# Mutating a minibinder against a Chloroflexota ubiquitin-like domain

The target is a ubiquitin-like domain-containing protein from Chloroflexota.

Target sequence: MASIKVIIYDPTGSKKTPVELPGDVPMRRLIPALVSKMGLPTNQGANPITYRLDHRSSGKRLSDDESLADAGVQEDDILSLFPEVTAG

Starting binder: GRVLREFKFRLKSGGYDIEVKIFEGGRVEYKVEVPPRARKLVKRSAYRLIKRLAEIAAALLKYYFEKGELKEAEKAARVKLEILDELVRRHQ

Backbone model:
């Protein structure tokens, strides 16, 4: 299973963490695993908190069914991790 | 329980205050306050958005606080509240 080394910007945008991630795992599985590894909160009380990854060089939000390879993410690319916000 | 730390933030849009309290034992509460002179919420969707972002800010504040990163905790909350302020402005 091929890994891709990327740089994750945390929700503040100020902490940068180099991470090796599997290149062929869809975001619906990759993002929860990454969130768990970083220890980020997944709920506040009964309300879940979900996250998304934005691929900086392409300006593209990675969709649930996409892998890093599908999205064309390359070594040392920057991915911004931040919580999903909806009005409800 | 005792309040160990309290954070208060003022949203420029509409004058809302967001208060986050961290209690002894690690429990975290948030509150959205409307100061007496502030304009009332005119849309339910804006209030729901404010509440949602306050929840996320409280969760992130706790996360960094538990890591012993107090400066990062305050910074993380402020960054998210700046984003909230912009979103609230667009929904008023």

All structures and binding effects here, however plausible, are computed rather than measured.

## Round 1: p.Ala59Arg + p.Tyr64Trp + p.Lys75Phe

All told, this variant is predicted to bind more weakly than the starting design, which remains the template. The mutations enlarge two side chains on the binder's second helix and put an aromatic ring on its third. Neither design docks reliably, so contacts cannot explain the difference.

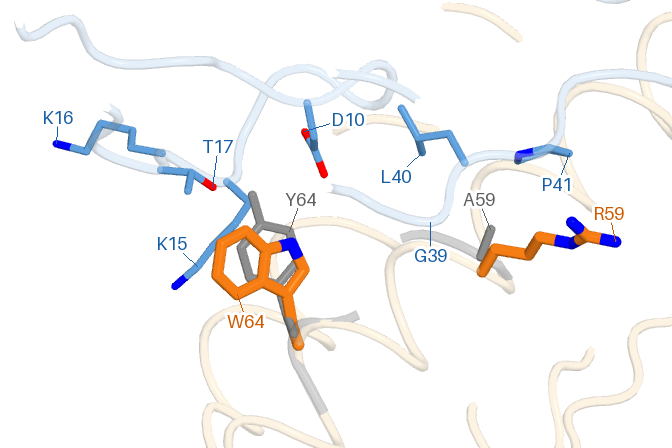
Binder p.Tyr64Trp + p.Ala59Arg near target Asp10, Lys15 and Pro41, with the old binder overlaid on the new pose (old side chains gray, new orange, target blue). Each close-up shows one of several predicted models, with close polar atoms joined by dashes; some don't hold up in repeat predictions, and the text doesn't count them.

## Round 2: p.Glu55Arg + p.Ala76Asp

In our computational screen, this pair is predicted to weaken binding. It reverses a charge on the second helix and adds one to the third. The binder's placement stays uncertain, leaving no contacts to interpret, and the template is unchanged.

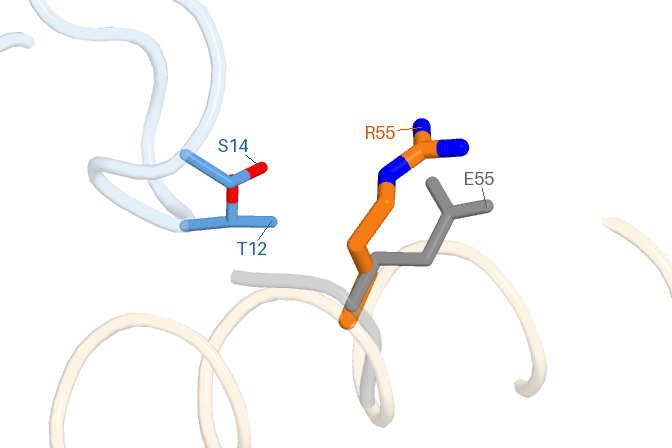
Binder p.Glu55Arg with target Thr12 and Ser14, the old binder overlaid on the new pose.

## Round 3: p.Asp17Glu + p.Ala76Leu + p.Leu81Met

As a result of these mutations, predicted affinity is gained, and the variant becomes the template. The binder now adopts a defined pose, with Leu76 on its third helix grazing target Pro11 and Thr12. Glu17, on the second strand, and Met81, on the third helix, make no lasting target contact. Leucine may offer that target loop more nonpolar surface, but its contribution is not isolated.

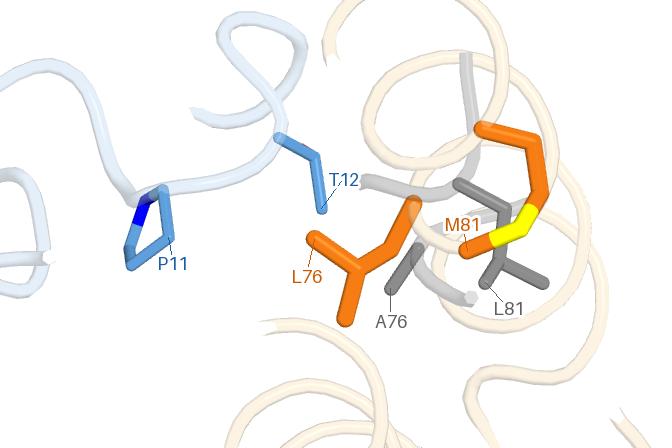
Binder p.Ala76Leu + p.Leu81Met with target Pro11 and Thr12.

## Round 4: p.Tyr64Leu + p.Glu72Trp

By the model's reckoning, this variant is a far weaker binder than the template, and it is dropped. In the template, Tyr64 hydrogen-bonds to target Asp10 and rests against Thr12, while the binder's Glu72 lies against target Thr12 and Lys15. The variant has no dependable pose. Leucine cannot supply that hydrogen bond, and tryptophan removes a negative charge beside a lysine; either could matter.

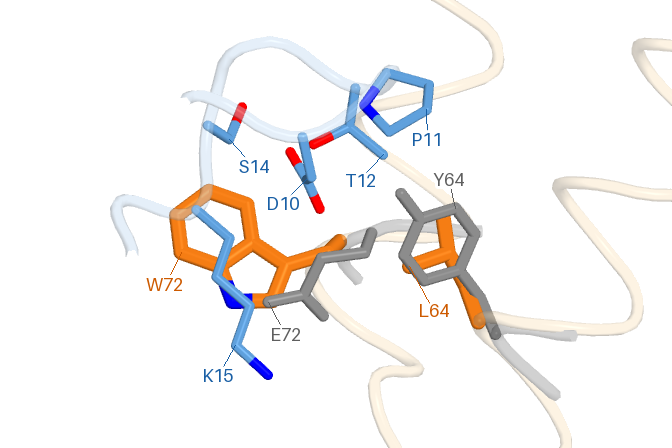
Binder p.Glu72Trp + p.Tyr64Leu with target Asp10, Thr12 and Lys15.

## Round 5: p.Arg52His + p.Leu60Gln + p.Leu76Tyr

Computed against the template, the outcome is strongly negative for binding, and the mutations are discarded. Binder Arg52 had hydrogen-bonded to the backbone of target Pro48, Leu60 had leaned on target Pro41, and Leu76 had brushed target Pro11 and Thr12. Docking is now uncertain. Histidine probably lacks arginine's reach, glutamine makes a nonpolar contact polar, and tyrosine adds bulk.

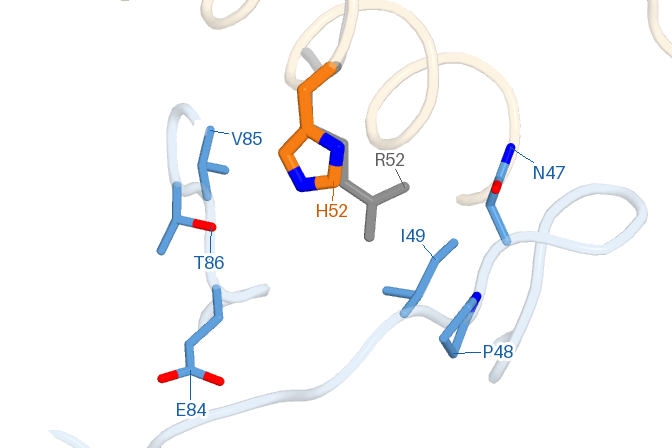
Binder p.Arg52His near target Pro48, the variant overlaid on the earlier pose.

## Round 6: p.Ser45Met + p.Arg48Trp

All told, this variant is expected to bind much more weakly, so the template stands. Both positions, on the second helix, face target Ala87: Ser45 touches it lightly and Arg48 hydrogen-bonds to its backbone. With two bulky hydrophobic replacements, the pose becomes unreliable, perhaps because this spot near the target's C-terminus prefers a flexible hydrogen-bond donor.

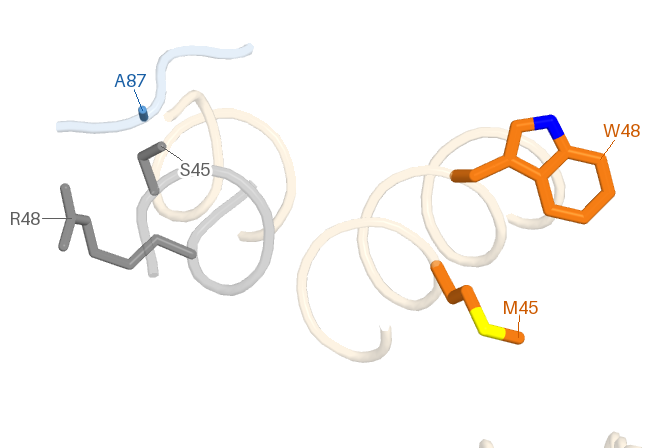
Binder p.Arg48Trp + p.Ser45Met near target Ala87, the variant overlaid on the earlier pose.

## Round 7: p.Ile18Val + p.Leu60Phe + p.Lys80Phe

In our computational screen, this trio is predicted to weaken binding sharply and is set aside. In the template, Ile18 on the second strand has no steady target contact, Leu60 meets target Pro41, and Lys80 skims target Phe82 and Pro83. The variant cannot be placed with confidence. Alongside round 5, this suggests position 60 needs leucine's shape as well as its hydrophobicity, though other mutations accompany both tests.

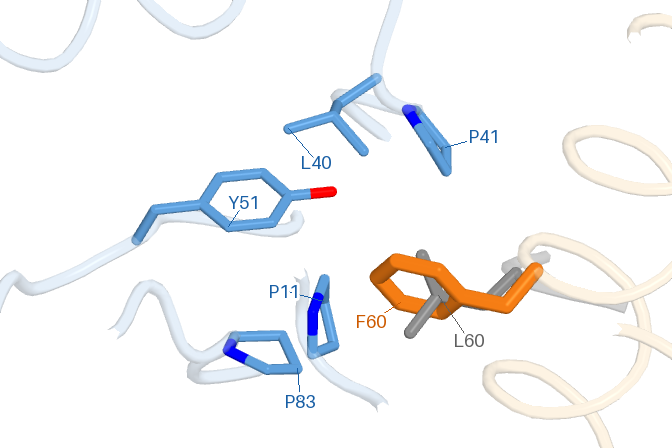
Binder p.Leu60Phe among target Pro11, Pro41 and Pro83.

## Round 8: p.Lys75Leu + p.Leu84Phe

With these mutations on the third helix, modelled affinity rises, and both enter the template. Leu75 grazes target Thr12 and Ser14 just as lysine did, and Phe84, like the leucine before it, forms no persistent target contact. Elsewhere, binder Glu72 gains a hydrogen bond to target Ser14, so the benefit may come indirectly from how the helix sits.

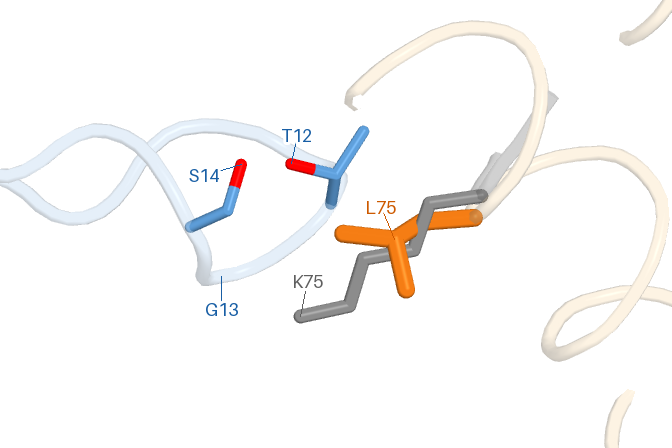
Binder p.Lys75Leu beside target Thr12, Gly13 and Ser14.

## Round 9: p.Glu55Gly + p.Ala58Lys + p.Tyr64Phe

By the model's reckoning, this variant binds far more weakly than the template and is not kept. Binder Glu55 had lain against target Gln44 and Asn47, hydrogen-bonding to the latter, while Ala58 had just reached Gln44. The defined pose disappears. Glycine forfeits Glu55's side-chain contacts and may loosen the helix, lysine adds bulk and charge, and phenylalanine lacks the hydroxyl Tyr64 offers target Asp10.

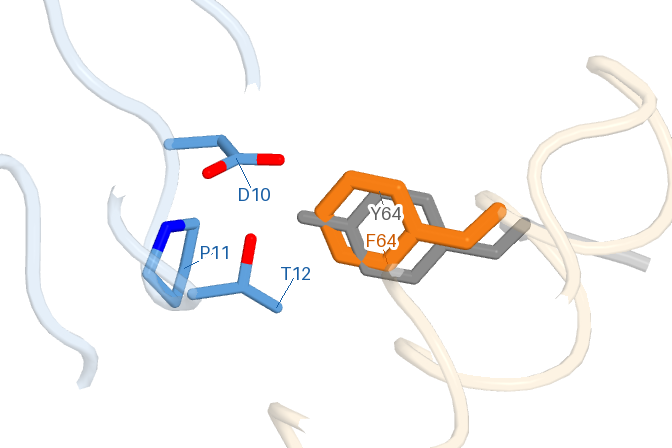
Binder p.Tyr64Phe with target Asp10, Pro11 and Thr12.

## Round 10: p.Tyr30Ala + p.Ala58Arg

The computed outcome against the template is strongly negative for binding, and the template is retained. Binder Tyr30, on the third strand, has no steady target contact, but losing its ring could disturb the fold. Arginine may also be too large where Ala58 grazed target Gln44. Without a trustworthy pose, these explanations cannot be separated.

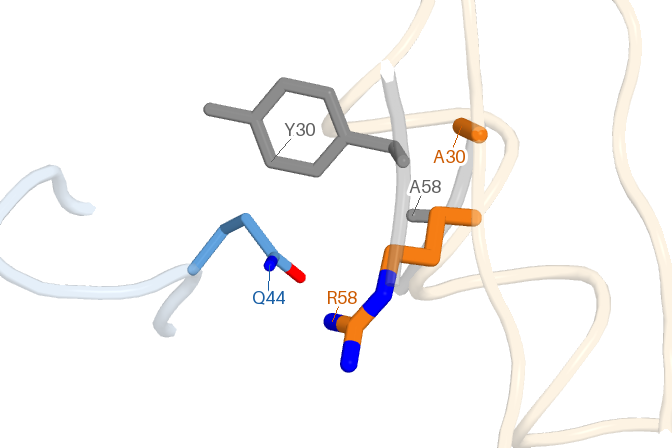
Binder p.Ala58Arg + p.Tyr30Ala with target Gln44.

## Round 11: p.Gly15Tyr + p.His91Asn

All told, this variant is predicted to bind more strongly and becomes the template. Binder position 15, in a loop, lacks lasting target contacts before and after. Near the binder's C-terminus, His91's light touch on target Ala87 gives way to Asn91's on Val85. Binder Arg52 gains packing against Val85, while Leu49 loses it with target Ala87, and Glu72 with target Thr12. This exchange does not clearly explain the gain.

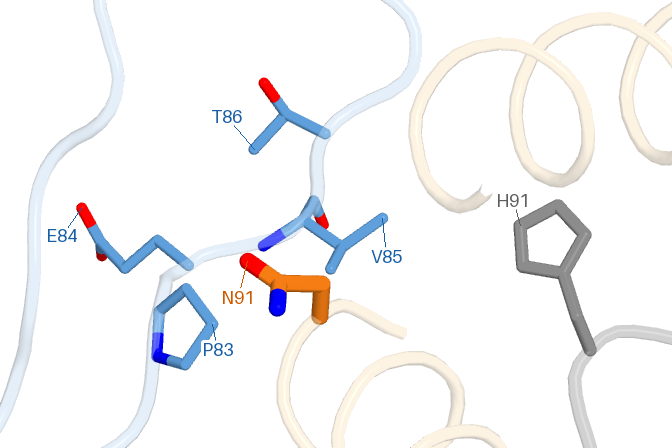
Binder p.His91Asn near target Val85 and Thr86, the old binder overlaid on the new pose.

## Round 12: p.Ala73Leu + p.Val79Ile + p.Ile83Gln

In our computational screen, these third-helix mutations are predicted to strengthen binding, and all are carried forward. Ile79 reaches target Thr12, which valine did not steadily contact, plausibly thanks to its extra carbon. Position 73 stays out of contact, and Gln83 gives up isoleucine's faint touches on target Pro11, Thr12 and Phe82.

Binder Leu49 regains target Ala87, and Glu72 settles against target Thr12 and Ser14. Meanwhile, Leu49 and Arg52 lose their packing with target Val85, and Leu60 with target Pro11.

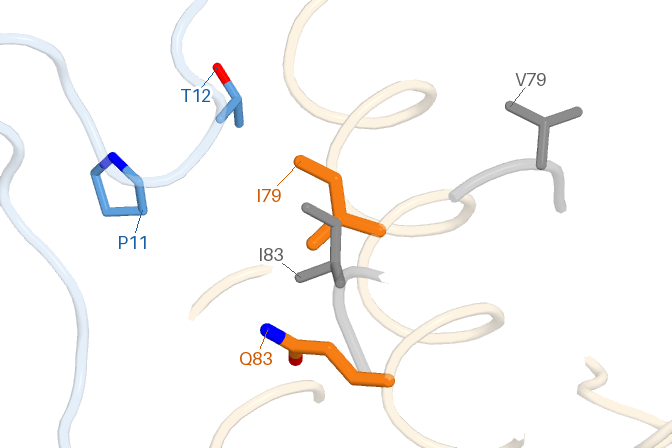
Binder p.Val79Ile + p.Ile83Gln with target Pro11 and Thr12, the old binder overlaid on the new pose.

## Round 13: p.Glu55Gln + p.Ala58Val + p.Ile79Asn

As a result of these mutations, much predicted affinity is lost, and the template stays. Binder Gln55 keeps the hydrogen bond to target Asn47 and the contact with Gln44, but no longer packs against Asn47. Val58 presses more closely on Gln44 than alanine did, while polar Asn79 only skims target Thr12.

Packing also disappears between binder Leu49, Ile56 and Glu72 and target Ala87, Val85 and Ser14, respectively. A closer fit at one spot may come at the expense of the wider interface.

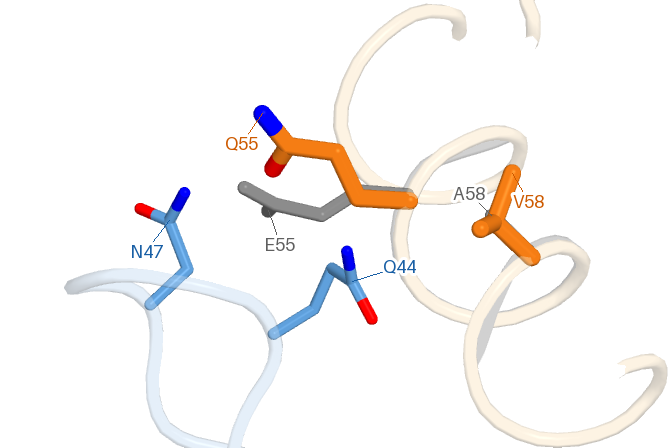
Binder p.Glu55Gln + p.Ala58Val with target Gln44 and Asn47.

## Round 14: p.Ala58Leu + p.Ala59Ile + p.Tyr63His

By the model's reckoning, this variant is a much weaker binder than the template and goes no further. Binder Ala58 had brushed target Gln44, and Ala59 had nestled against Pro41 and Gln44. Binder Tyr63 had covered target Gly39, Leu40 and Pro41 while hydrogen-bonding to Met38's backbone. No reliable pose remains. Larger side chains may push the second helix away, and histidine may fall short of Met38.

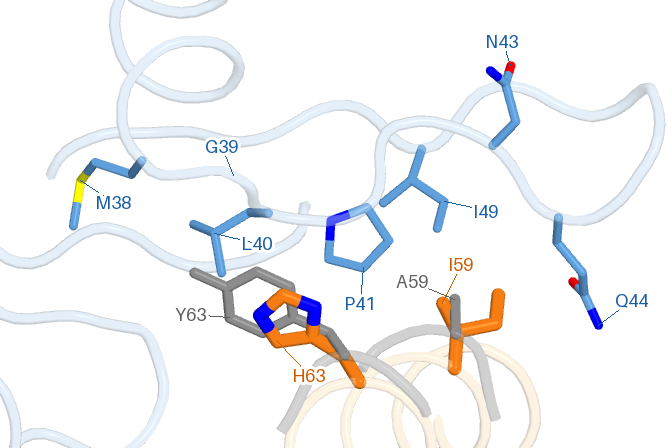
Binder p.Ala59Ile + p.Tyr63His with target Met38, Pro41 and Gln44.

## Round 15: p.Lys80Met + p.Leu87Ile

Computed against the template, the outcome is positive for binding, and both mutations are adopted. On the third helix, Met80 grazes target Phe82 where lysine grazed Pro83, and Ile87 picks up a light contact with target Val85. Binder Ile79 and Gln83 now pack against Phe82, and Leu49 against target Thr86. Uncharged methionine may suit this hydrophobic patch, though the pair is tested only together.

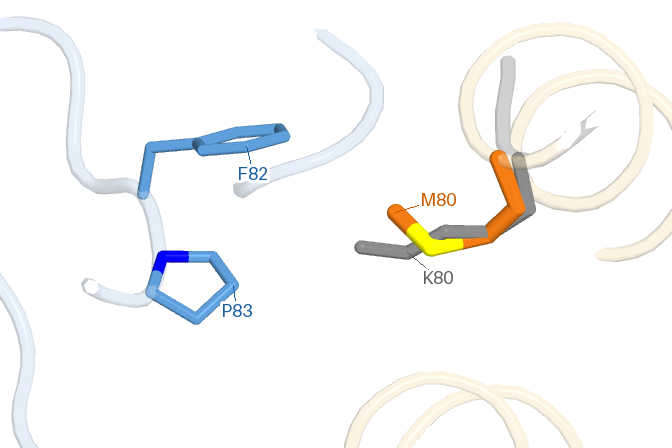
Binder p.Lys80Met with target Phe82 and Pro83.

## Round 16: p.Val28Gln + p.Leu53Val + p.Tyr63Gln

All told, this variant is predicted to bind far more weakly and is dropped. On the binder's third strand, Gln28 hydrogen-bonds to target Gln44, which valine only brushed. Val53 keeps leucine's contact with target Val85. Gln63 hydrogen-bonds to the backbone of target Gly39 instead of Met38 and keeps Pro41, but loses tyrosine's packing over Gly39 and Leu40.

Binder Lys67 now bonds to Met38's backbone and Tyr64 meets Leu40, while Glu72 loses packing with target Ser14. The added hydrogen bonds apparently cannot compensate, perhaps because the broad aromatic contact matters more.

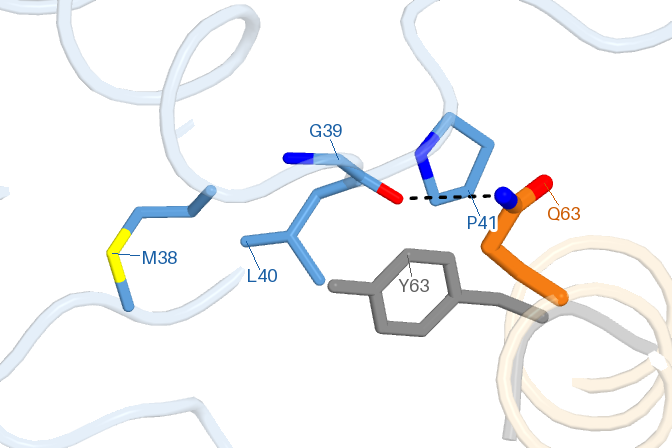
Binder p.Tyr63Gln with target Met38, Gly39, Leu40 and Pro41.

## The resulting design

The best design is the round 15 variant, carrying the mutations of rounds 3, 8, 11, 12 and 15. It docks confidently and is predicted to bind far better than the start.

Final binder: GRVLREFKFRLKSGYYEIEVKIFEGGRVEYKVEVPPRARKLVKRSAYRLIKRLAEIAAALLKYYFEKGELKELELLARIMMEQFDEIVRRNQ

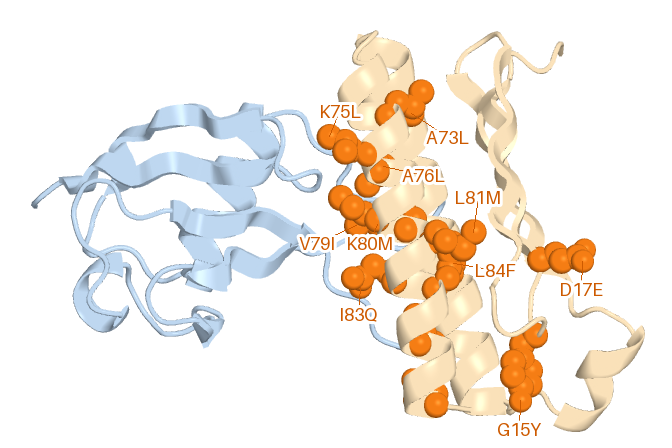
The final complex, target pale blue and binder pale orange, with side chains that differ from the start as orange spheres.

## What this target wants from a binder

The predictions favor a second helix left as it began. Its aliphatic Leu49, Leu53, Ile56 and Leu60 cover the target's Pro41, Ile49, Pro83 and Val85 to Ala87. Around them, Arg52 reaches the backbone of target Pro48, and Glu55 bonds to target Asn47. Tyr63 and Tyr64 combine ring packing with hydrogen bonds to target Met38 and Asp10, respectively. Small alanines appear to suit binder positions 58 and 59, beside target Gln44.

Facing the target's Thr12 to Lys15, the predictions favor acidic side chains: Glu69, in a binder loop, forms a salt bridge with Lys15, and Glu72 hydrogen-bonds to Ser14. On the third helix, where most retained mutations lie, they favor aliphatic residues at 75 and 79 against target Thr12, with Ile79 and Gln83 meeting target Phe82.

They disfavor enlarging binder positions 58 and 59, replacing Tyr63 or Tyr64, making position 60 polar or aromatic, and removing Glu55's charge. Because every round combines mutations, these single-position preferences remain inferences.